Editing a nanobody against a cupin domain

A phenylalanine on a β-strand, near a pair of loop prolines, gave this site its hydrophobic character. The target was a cupin type-2 domain-containing protein from unclassified Betaproteobacteria, and the binder a 116-residue nanobody. Every structure and binding outcome here was computed rather than measured.

Target sequence: MAKIVNTYDVPRLYSQNDGRFRYEAVKENVLGLKNICGEIVVYPPGSSGASHKHIGTEHLFYITEGRGTIYIDDQPQEVKAGDFIAVFDGERHWFKNHTQETFAFLELFAPVKYQSIWDNPDLK

Starting nanobody, numbered sequentially along the chain: EVQLQASGGGLVQAGGSLRLSCAASRSISNFHLSGWYRQAPGKQRELVASINDYGIAVYPDSVKGRFAISRDNAENTVYLQMNSLKPEDTAVYYCNTFGRRHKLFWGQGTQVTVSS

In silico complex, binder last:
């Protein structure tokens, strides 16, 4: 049966080290989806994520707000609201918000059973 | 809309202290992340402290242990206590906050000058 959830009715979760926050809306216990998971992630000005890769899944990103940089296997690419980004199995990636505005995106993974490998586990 | 007023800057000798204030035009109980940033001439604006709606603060290593961010919902104000100031802390300091639906608001800057 179809389910509808607004992003802002989902609990806001904070990263421990950098002020990033997320809304884990695309989960089985929220939307009942078994094969797709994901979240909205918000990057405050100047924040960055940690480099990582996923084994056994593909990532789709859609930039919902602002501008930022994605690093794919350490190569930078500028992205902005309206961009779709595919990151394939095994590609390292991370984002940086170099701007003084909000940078935010939807990220989705399929399939949901996968392994994450972080370059620095202390920064994930 | 939310208006933020940053104040409390000034000239201080190295080793001294200042407290910056960021006063909001409406209740800060609806704000979920507030921050202080600084910008020195020729440099990018950088985070010096943030505090979320659970009261958890984040600091970069350059100010950790010297700066403390806090919020006072009754005064609608976010504070930055700056202790053990160094000449390299000289910058214009700006506050910001995320309101509902993660809308970001910035205040005007306040100058901090630390003399040796």
């Amino acid at each position: 049966m179809a389910k509808i959830v607004n992003t802002y009715d989902v609990p806001r979760l904070y990263s421990q080290n950098d002020g990033r926050f997320r809304y884990e809306a695309v989960k089985e216990n929220v939307l009942g989806l078994k094969n797709i998971c994901g979240e909205i992630v918000v990057y405050p000005p100047g924040s960055s994520g940690a480099s990582h890769k996923h084994i056994g899944t593909e990532h789709l990103f859609y930039i919902t707000e602002g501008r930022g940089t994605i690093y794919i296997d350490d190569q930078p690419q500028e992205v902005k609201a309206g961009d779709f980004i595919a990151v394939f199995d095994g590609e390292r990636h991370w984002f940086k918000n170099h701007t003084q505005e909000t940078f935010a995106f939807l990220e989705l993974f399929a399939p949901v059973k996968y392994q994450s490998i972080w370059d620095n586990p202390d920064l994930k | 809309e939310v208006q933020l007023q940053a104040s409390g800057g000034g000239l201080v000798q190295a080793g001294g202290s200042l407290r910056l204030s960021c006063a909001a035009s409406r209740s800060i109980s609806n704000f979920h992340l507030s921050g202080w940033y600084r910008q020195a001439p020729g440099k990018q604006r950088e985070l010096v402290a943030s505090i979320n709606d659970y009261g958890i603060a984040v600091y970069p290593d350059s100010v950790k242990g010297r700066f403390a961010i806090s919020r006072d919902n009754a005064e609608n104000t976010v504070y930055l206590q700056m202790n053990s100031l160094k000449p390299e802390d000289t910058a214009v300091y700006y506050c910001n906050t995320f309101g509902r639906r993660h809308k970001l608001f910035w205040g005007q800057g306040t100058q901090v000058t630390v003399s040796s």

Binder L33, F98 and H102 gathered around that phenylalanine, target F21, while framework Y37 and W106 lay against P45 of the target's P44–P45 pair. The binder's CDR2 met the target loop carrying R12, Y14 and N17. Each step edited the template, meaning the best design so far.

The first step was N30->D, at a CDR1 position with no lasting target contact. The thing to know about this edit is that it left the predicted interaction about the same. The aspartate made no stable contact either, which probably explains the indifference, and it was not kept.

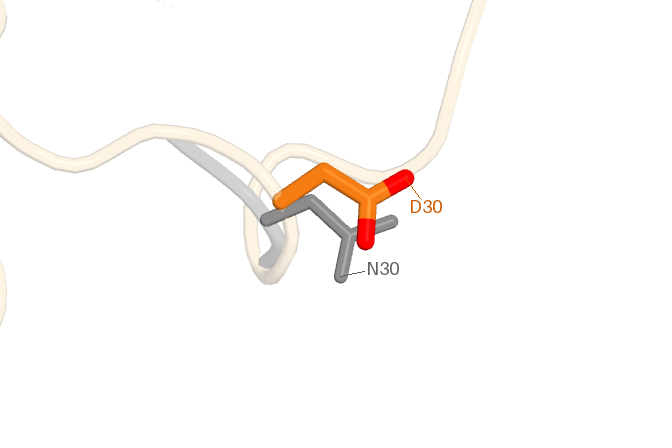
N30->D, with the old side chain gray and the new one orange; target residues, blue in other close-ups, are too distant to appear. Only one of the repeated predictions is pictured each time, with dashes for its possible hydrogen bonds; the discussion ignores those that don't recur across predictions.

L33->I changed a CDR1 leucine that rested on target G19, F21 and P44. Its computed binding fell below the template's, so leucine stayed. Isoleucine kept G19 and F21 but missed P44, suggesting that branching nearer the backbone fitted less well.

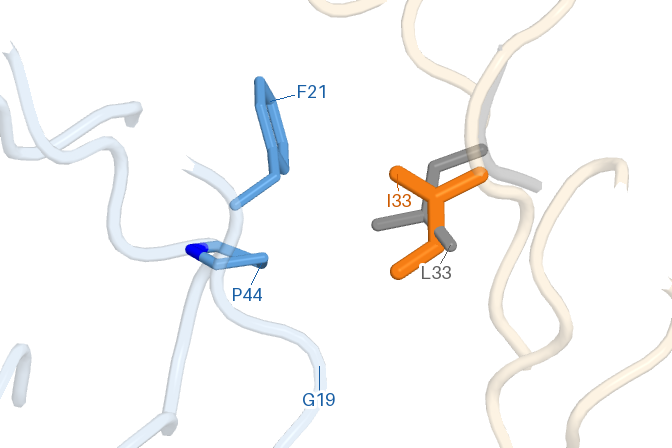
L33->I beside target G19, F21 and P44.

L33->S + F98->N replaced that leucine together with the CDR3 phenylalanine covering target F21, P44, P45 and T102. In this variant, the binder's predicted hold was far weaker, and it was dropped. No reliable binding arrangement emerged. Two smaller polar groups probably suited this greasy patch poorly, though their effects could not be separated.

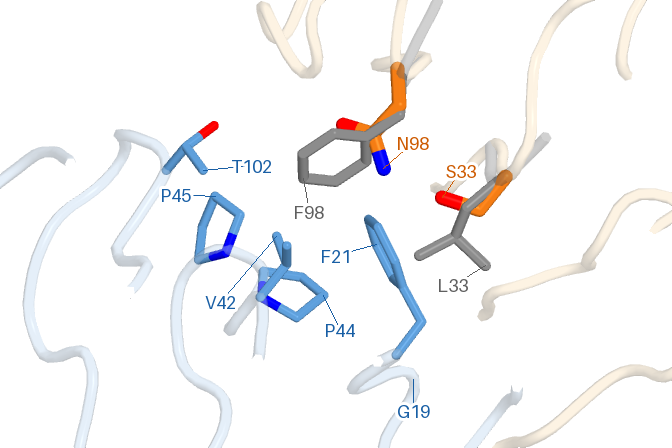
L33->S + F98->N, laid onto the template's pose, near target G19, F21, P44, P45 and T102.

L33->Y put an aromatic ring where leucine met target G19, F21 and P44. This weakened predicted affinity and was set aside. Tyrosine touched only G19 and P44, and its long, flat ring may have been awkward in the space.

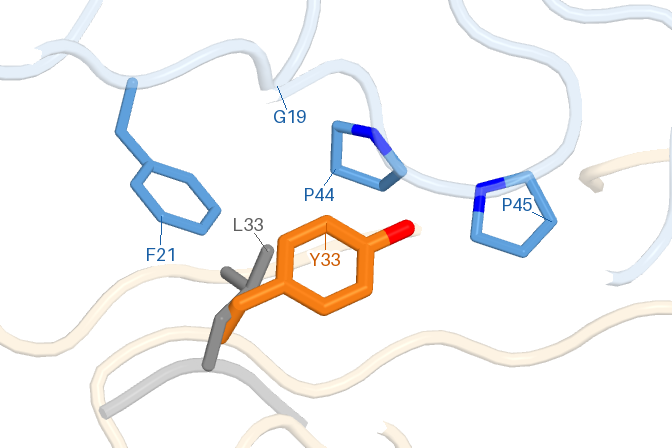
L33->Y with target G19, F21, P44 and P45.

I28->L + I56->E altered CDR1 and CDR2 residues that had no consistent contact with the target. When evaluated, the pair helped predicted binding, and it became the template. Neither new residue engaged the target, and binder W106 stopped packing against target Q100, so the contacts do not explain the gain.

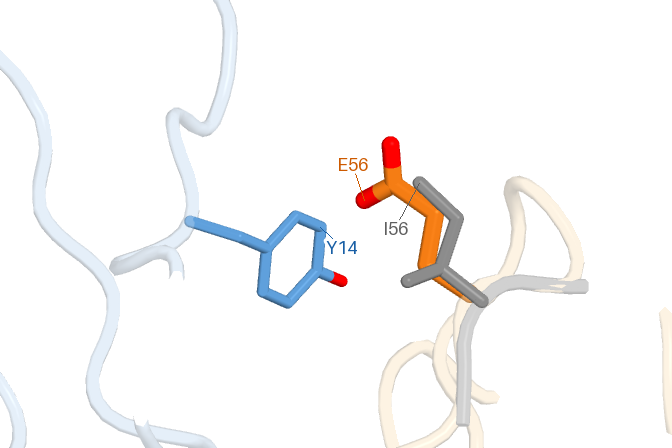
I56->E with target Y14.

L33->W + R101->V changed the leucine, which now also touched target Y14, and a CDR3 arginine lying against target Y8. The main point is that the pair greatly weakened the modelled interaction and was discarded. The binder could not be placed with confidence. Tryptophan may have been too bulky, but neither edit was tested alone.

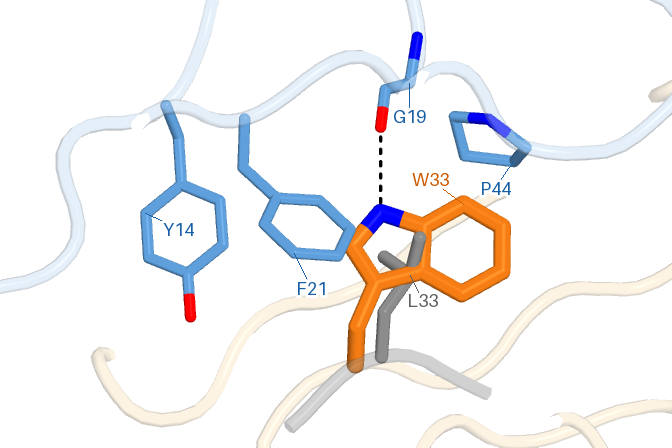
L33->W among target Y14, G19, F21 and P44.

D53->E + F98->G lengthened the CDR2 aspartate that salt-bridged target R12 and hydrogen-bonded to Y14, and removed the ring over target F21 and the prolines. Predicted binding landed far below the template, which stood. No dependable pose was found; glycine plausibly left a cavity, and glutamate may have misplaced the charge.

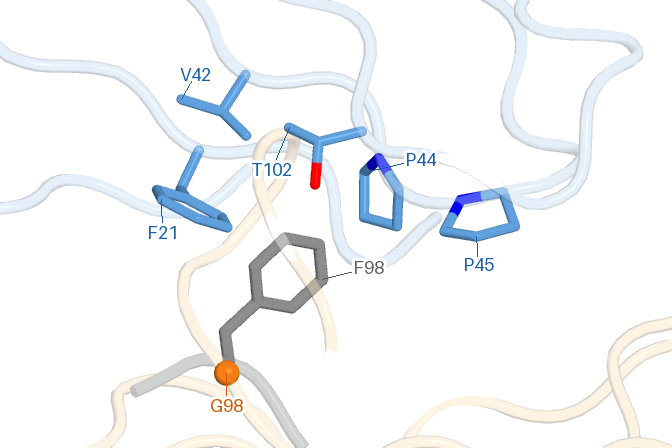
F98->G, superposed on the template's pose, with target F21, V42, P44, P45 and T102.

L33->Y + E56->A exchanged the leucine on target Y14, G19, F21 and P44, plus a glutamate with no regular partner. The binder's modelled hold was weaker, and neither edit was retained. Tyrosine again reached only G19 and P44. Binder H32 picked up target F21 and binder R45 bonded to target Q100, apparently too little to offset a ring that had already fared poorly alone.

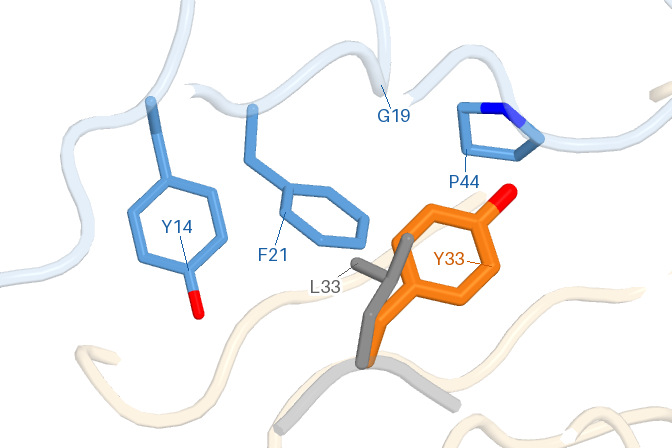
L33->Y against target Y14, G19, F21 and P44.

L104->F enlarged a CDR3 leucine seated on target P45 and E101. Expected affinity dropped sharply, so the template stayed. The ring traded E101 for P44, while binder L33 and H102 lost target F21 and binder F98 lost P44. Despite added hydrogen bonds to target Q100 and T102, it seems to have crowded its neighbours off the patch.

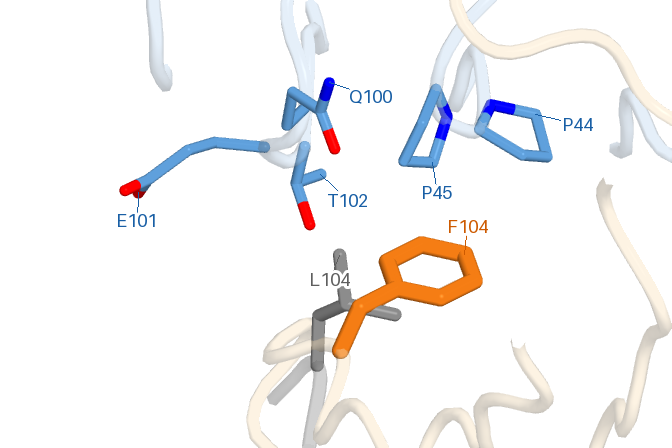
L104->F near target P44, P45, Q100, E101 and T102.

V58->A + F98->N trimmed a CDR2 valine touching target N17 and D18 and replaced the ring on F21, P44, P45 and T102. On evaluation, the pair badly hurt predicted binding and was rejected. Alanine kept only N17, and asparagine merely grazed F21. Lost packing at either position could have contributed.

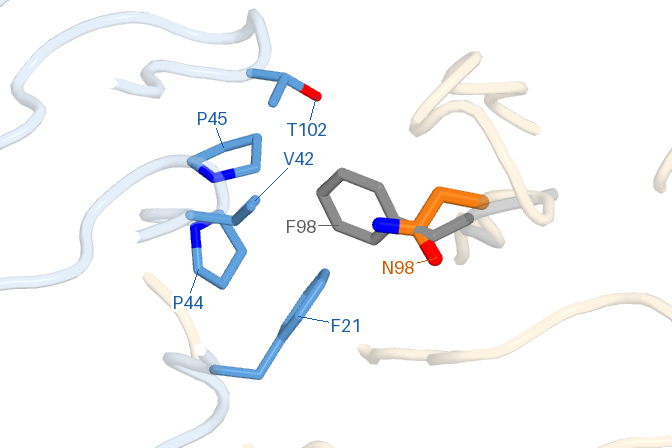
F98->N with target F21, V42, P44, P45 and T102.

L104->M gave an unbranched side chain to the position on target P45 and E101. The upshot was a weaker predicted interaction, and leucine remained. Methionine preserved both contacts, but binder F98 came away from target F21, hinting that extra length here disturbed the neighbouring packing.

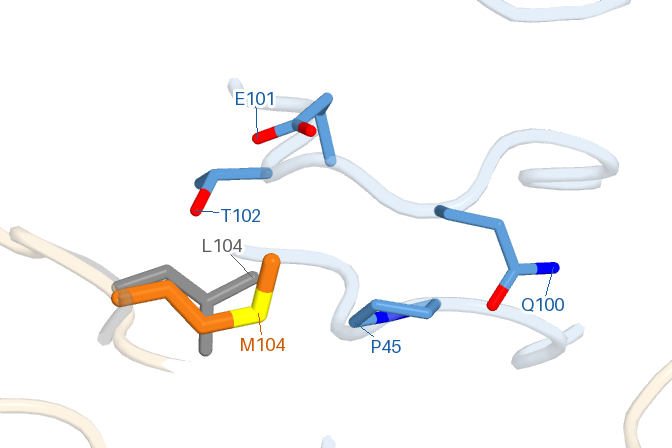
L104->M beside target P45, Q100, E101 and T102.

L33->Y was then tried alone on the current template, whose leucine touched target Y14, G19, F21 and P44. The prediction placed it below the template, and it was dropped. Only G19 and P44 stayed in contact, reinforcing the impression of a shape mismatch.

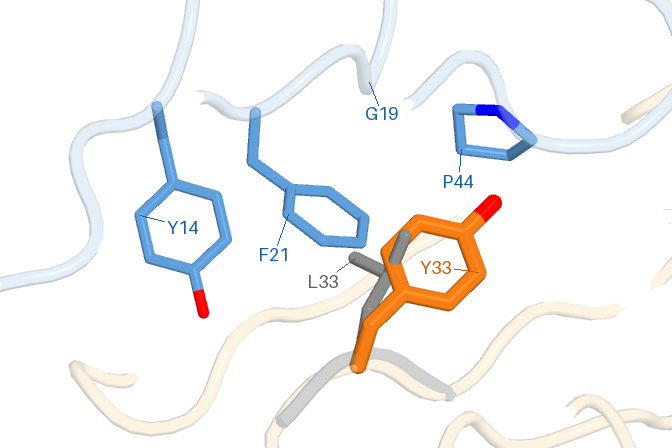
L33->Y with target Y14, G19, F21 and P44.

H32->L + L104->T replaced a CDR1 histidine that packed and hydrogen-bonded with target R12, and the leucine on target P45 and E101. The binder's predicted hold was essentially unchanged, so the template stood. L32 gave up the R12 hydrogen bond but reached F21, keeping its R12 packing and backbone bond to target Y14. T104 touched P45 and hydrogen-bonded to E101, while binder R100 came near the similarly charged target R12. Gains and losses may have cancelled.

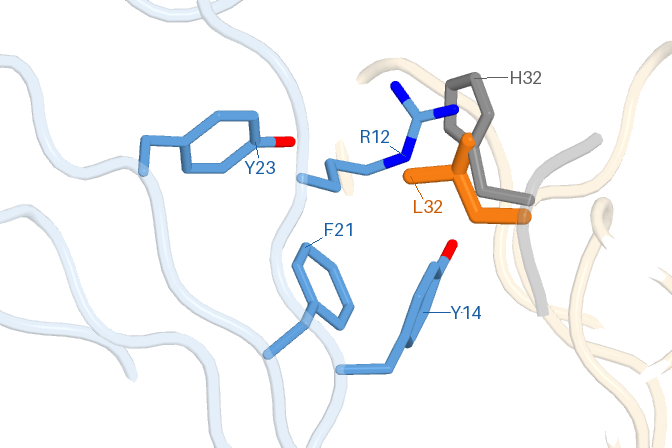
H32->L among target R12, Y14, F21 and Y23.

F98->V + R101->V shrank the ring on target F21, P44, P45 and T102 and the arginine on target Y8. This lowered predicted affinity and was not carried forward. V101 still met Y8, but V98 only brushed F21, and binder L33 and L104 lost target F21 and E101 respectively. Valine was probably too short at 98, although a cost at 101 remains possible.

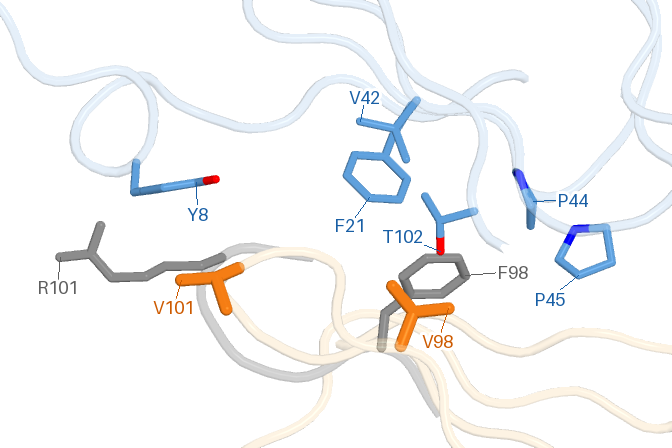
F98->V + R101->V with target Y8, F21, P44, P45 and T102.

F98->I put a branched aliphatic residue in place of that same ring. The edit helped computed binding and joined the template. Isoleucine itself touched only target P44, and binder L33 lost F21. However, binder H102 gained packing on target E65 and a backbone hydrogen bond to target T102, and binder R45 bonded to Q100. Each of these gains had also appeared in losing variants, so they are an incomplete explanation. Perhaps isoleucine supplied enough hydrophobic bulk while letting its neighbours settle.

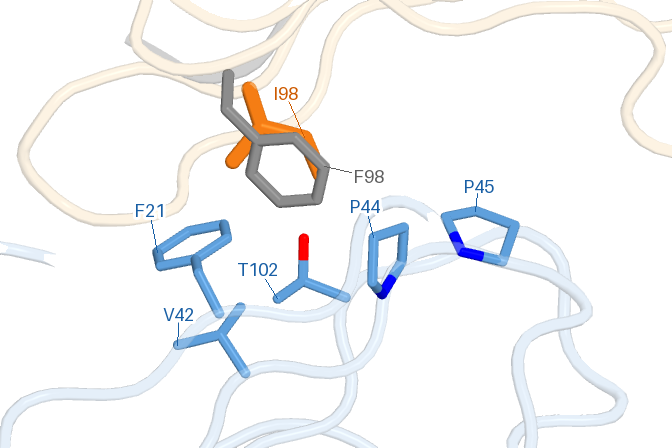
F98->I near target F21, V42, P44, P45 and T102.

H32->L + L104->V changed the histidine on target R12 and Y14 and the leucine on target P45 and E101. Together they strengthened the predicted interaction, and both were kept. L32 added target F21, while V104 and binder H102 added packing on target T102, though binder R100 again approached R12. Leucine may have restored cover of F21 while valine fitted more snugly, but neither can take the credit alone.

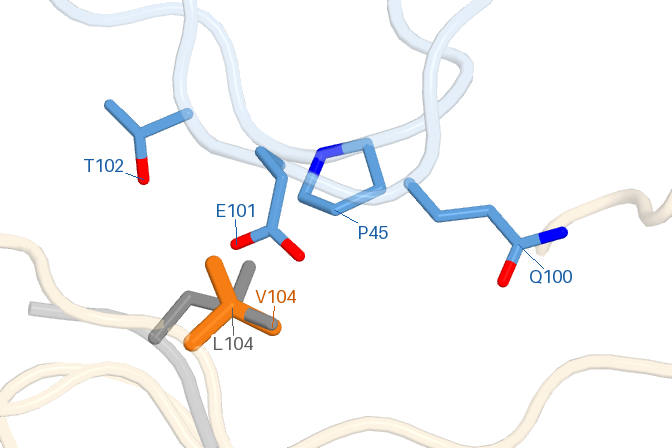
L104->V beside target P45, Q100, E101 and T102.

The best design overall carried I28->L + H32->L + I56->E + F98->I + L104->V. It was predicted to bind far better than the starting nanobody, with a confidently modelled interface.

Final sequence: EVQLQASGGGLVQAGGSLRLSCAASRSLSNFLLSGWYRQAPGKQRELVASINDYGEAVYPDSVKGRFAISRDNAENTVYLQMNSLKPEDTAVYYCNTIGRRHKVFWGQGTQVTVSS

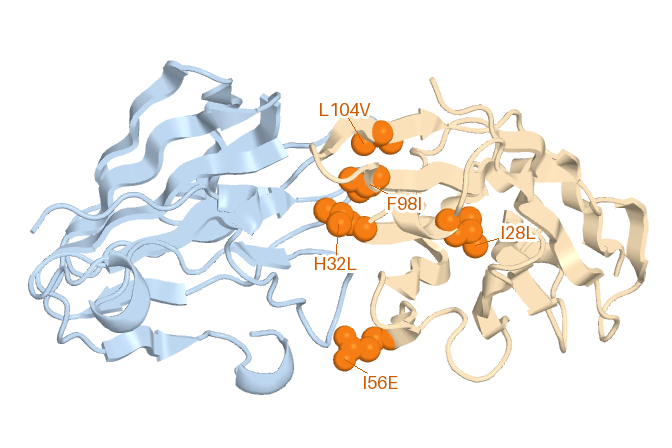
The final complex, with the target pale blue, the binder pale orange and side chains that differ from the start as orange spheres.

For this target, the predictions favor medium-sized aliphatic side chains around F21, P44 and P45: leucine at binder 33, isoleucine at 98, and leucine at 32 paired with valine at 104. Around that core, binder H102 sat against target Y8, F21 and V42 and hydrogen-bonded to Y23 and E65. Binder D53 paired with target R12, binder N52 and Y54 lay on Y14, and framework Y37, R45 and W106 held target P45 and Q100. Those residues look worth preserving, although none was edited alone. The predictions disfavor tyrosine or isoleucine at 33 and phenylalanine or methionine at 104. On the less direct evidence of paired edits, they also argue against serine or tryptophan at 33 and glycine, asparagine or valine at 98.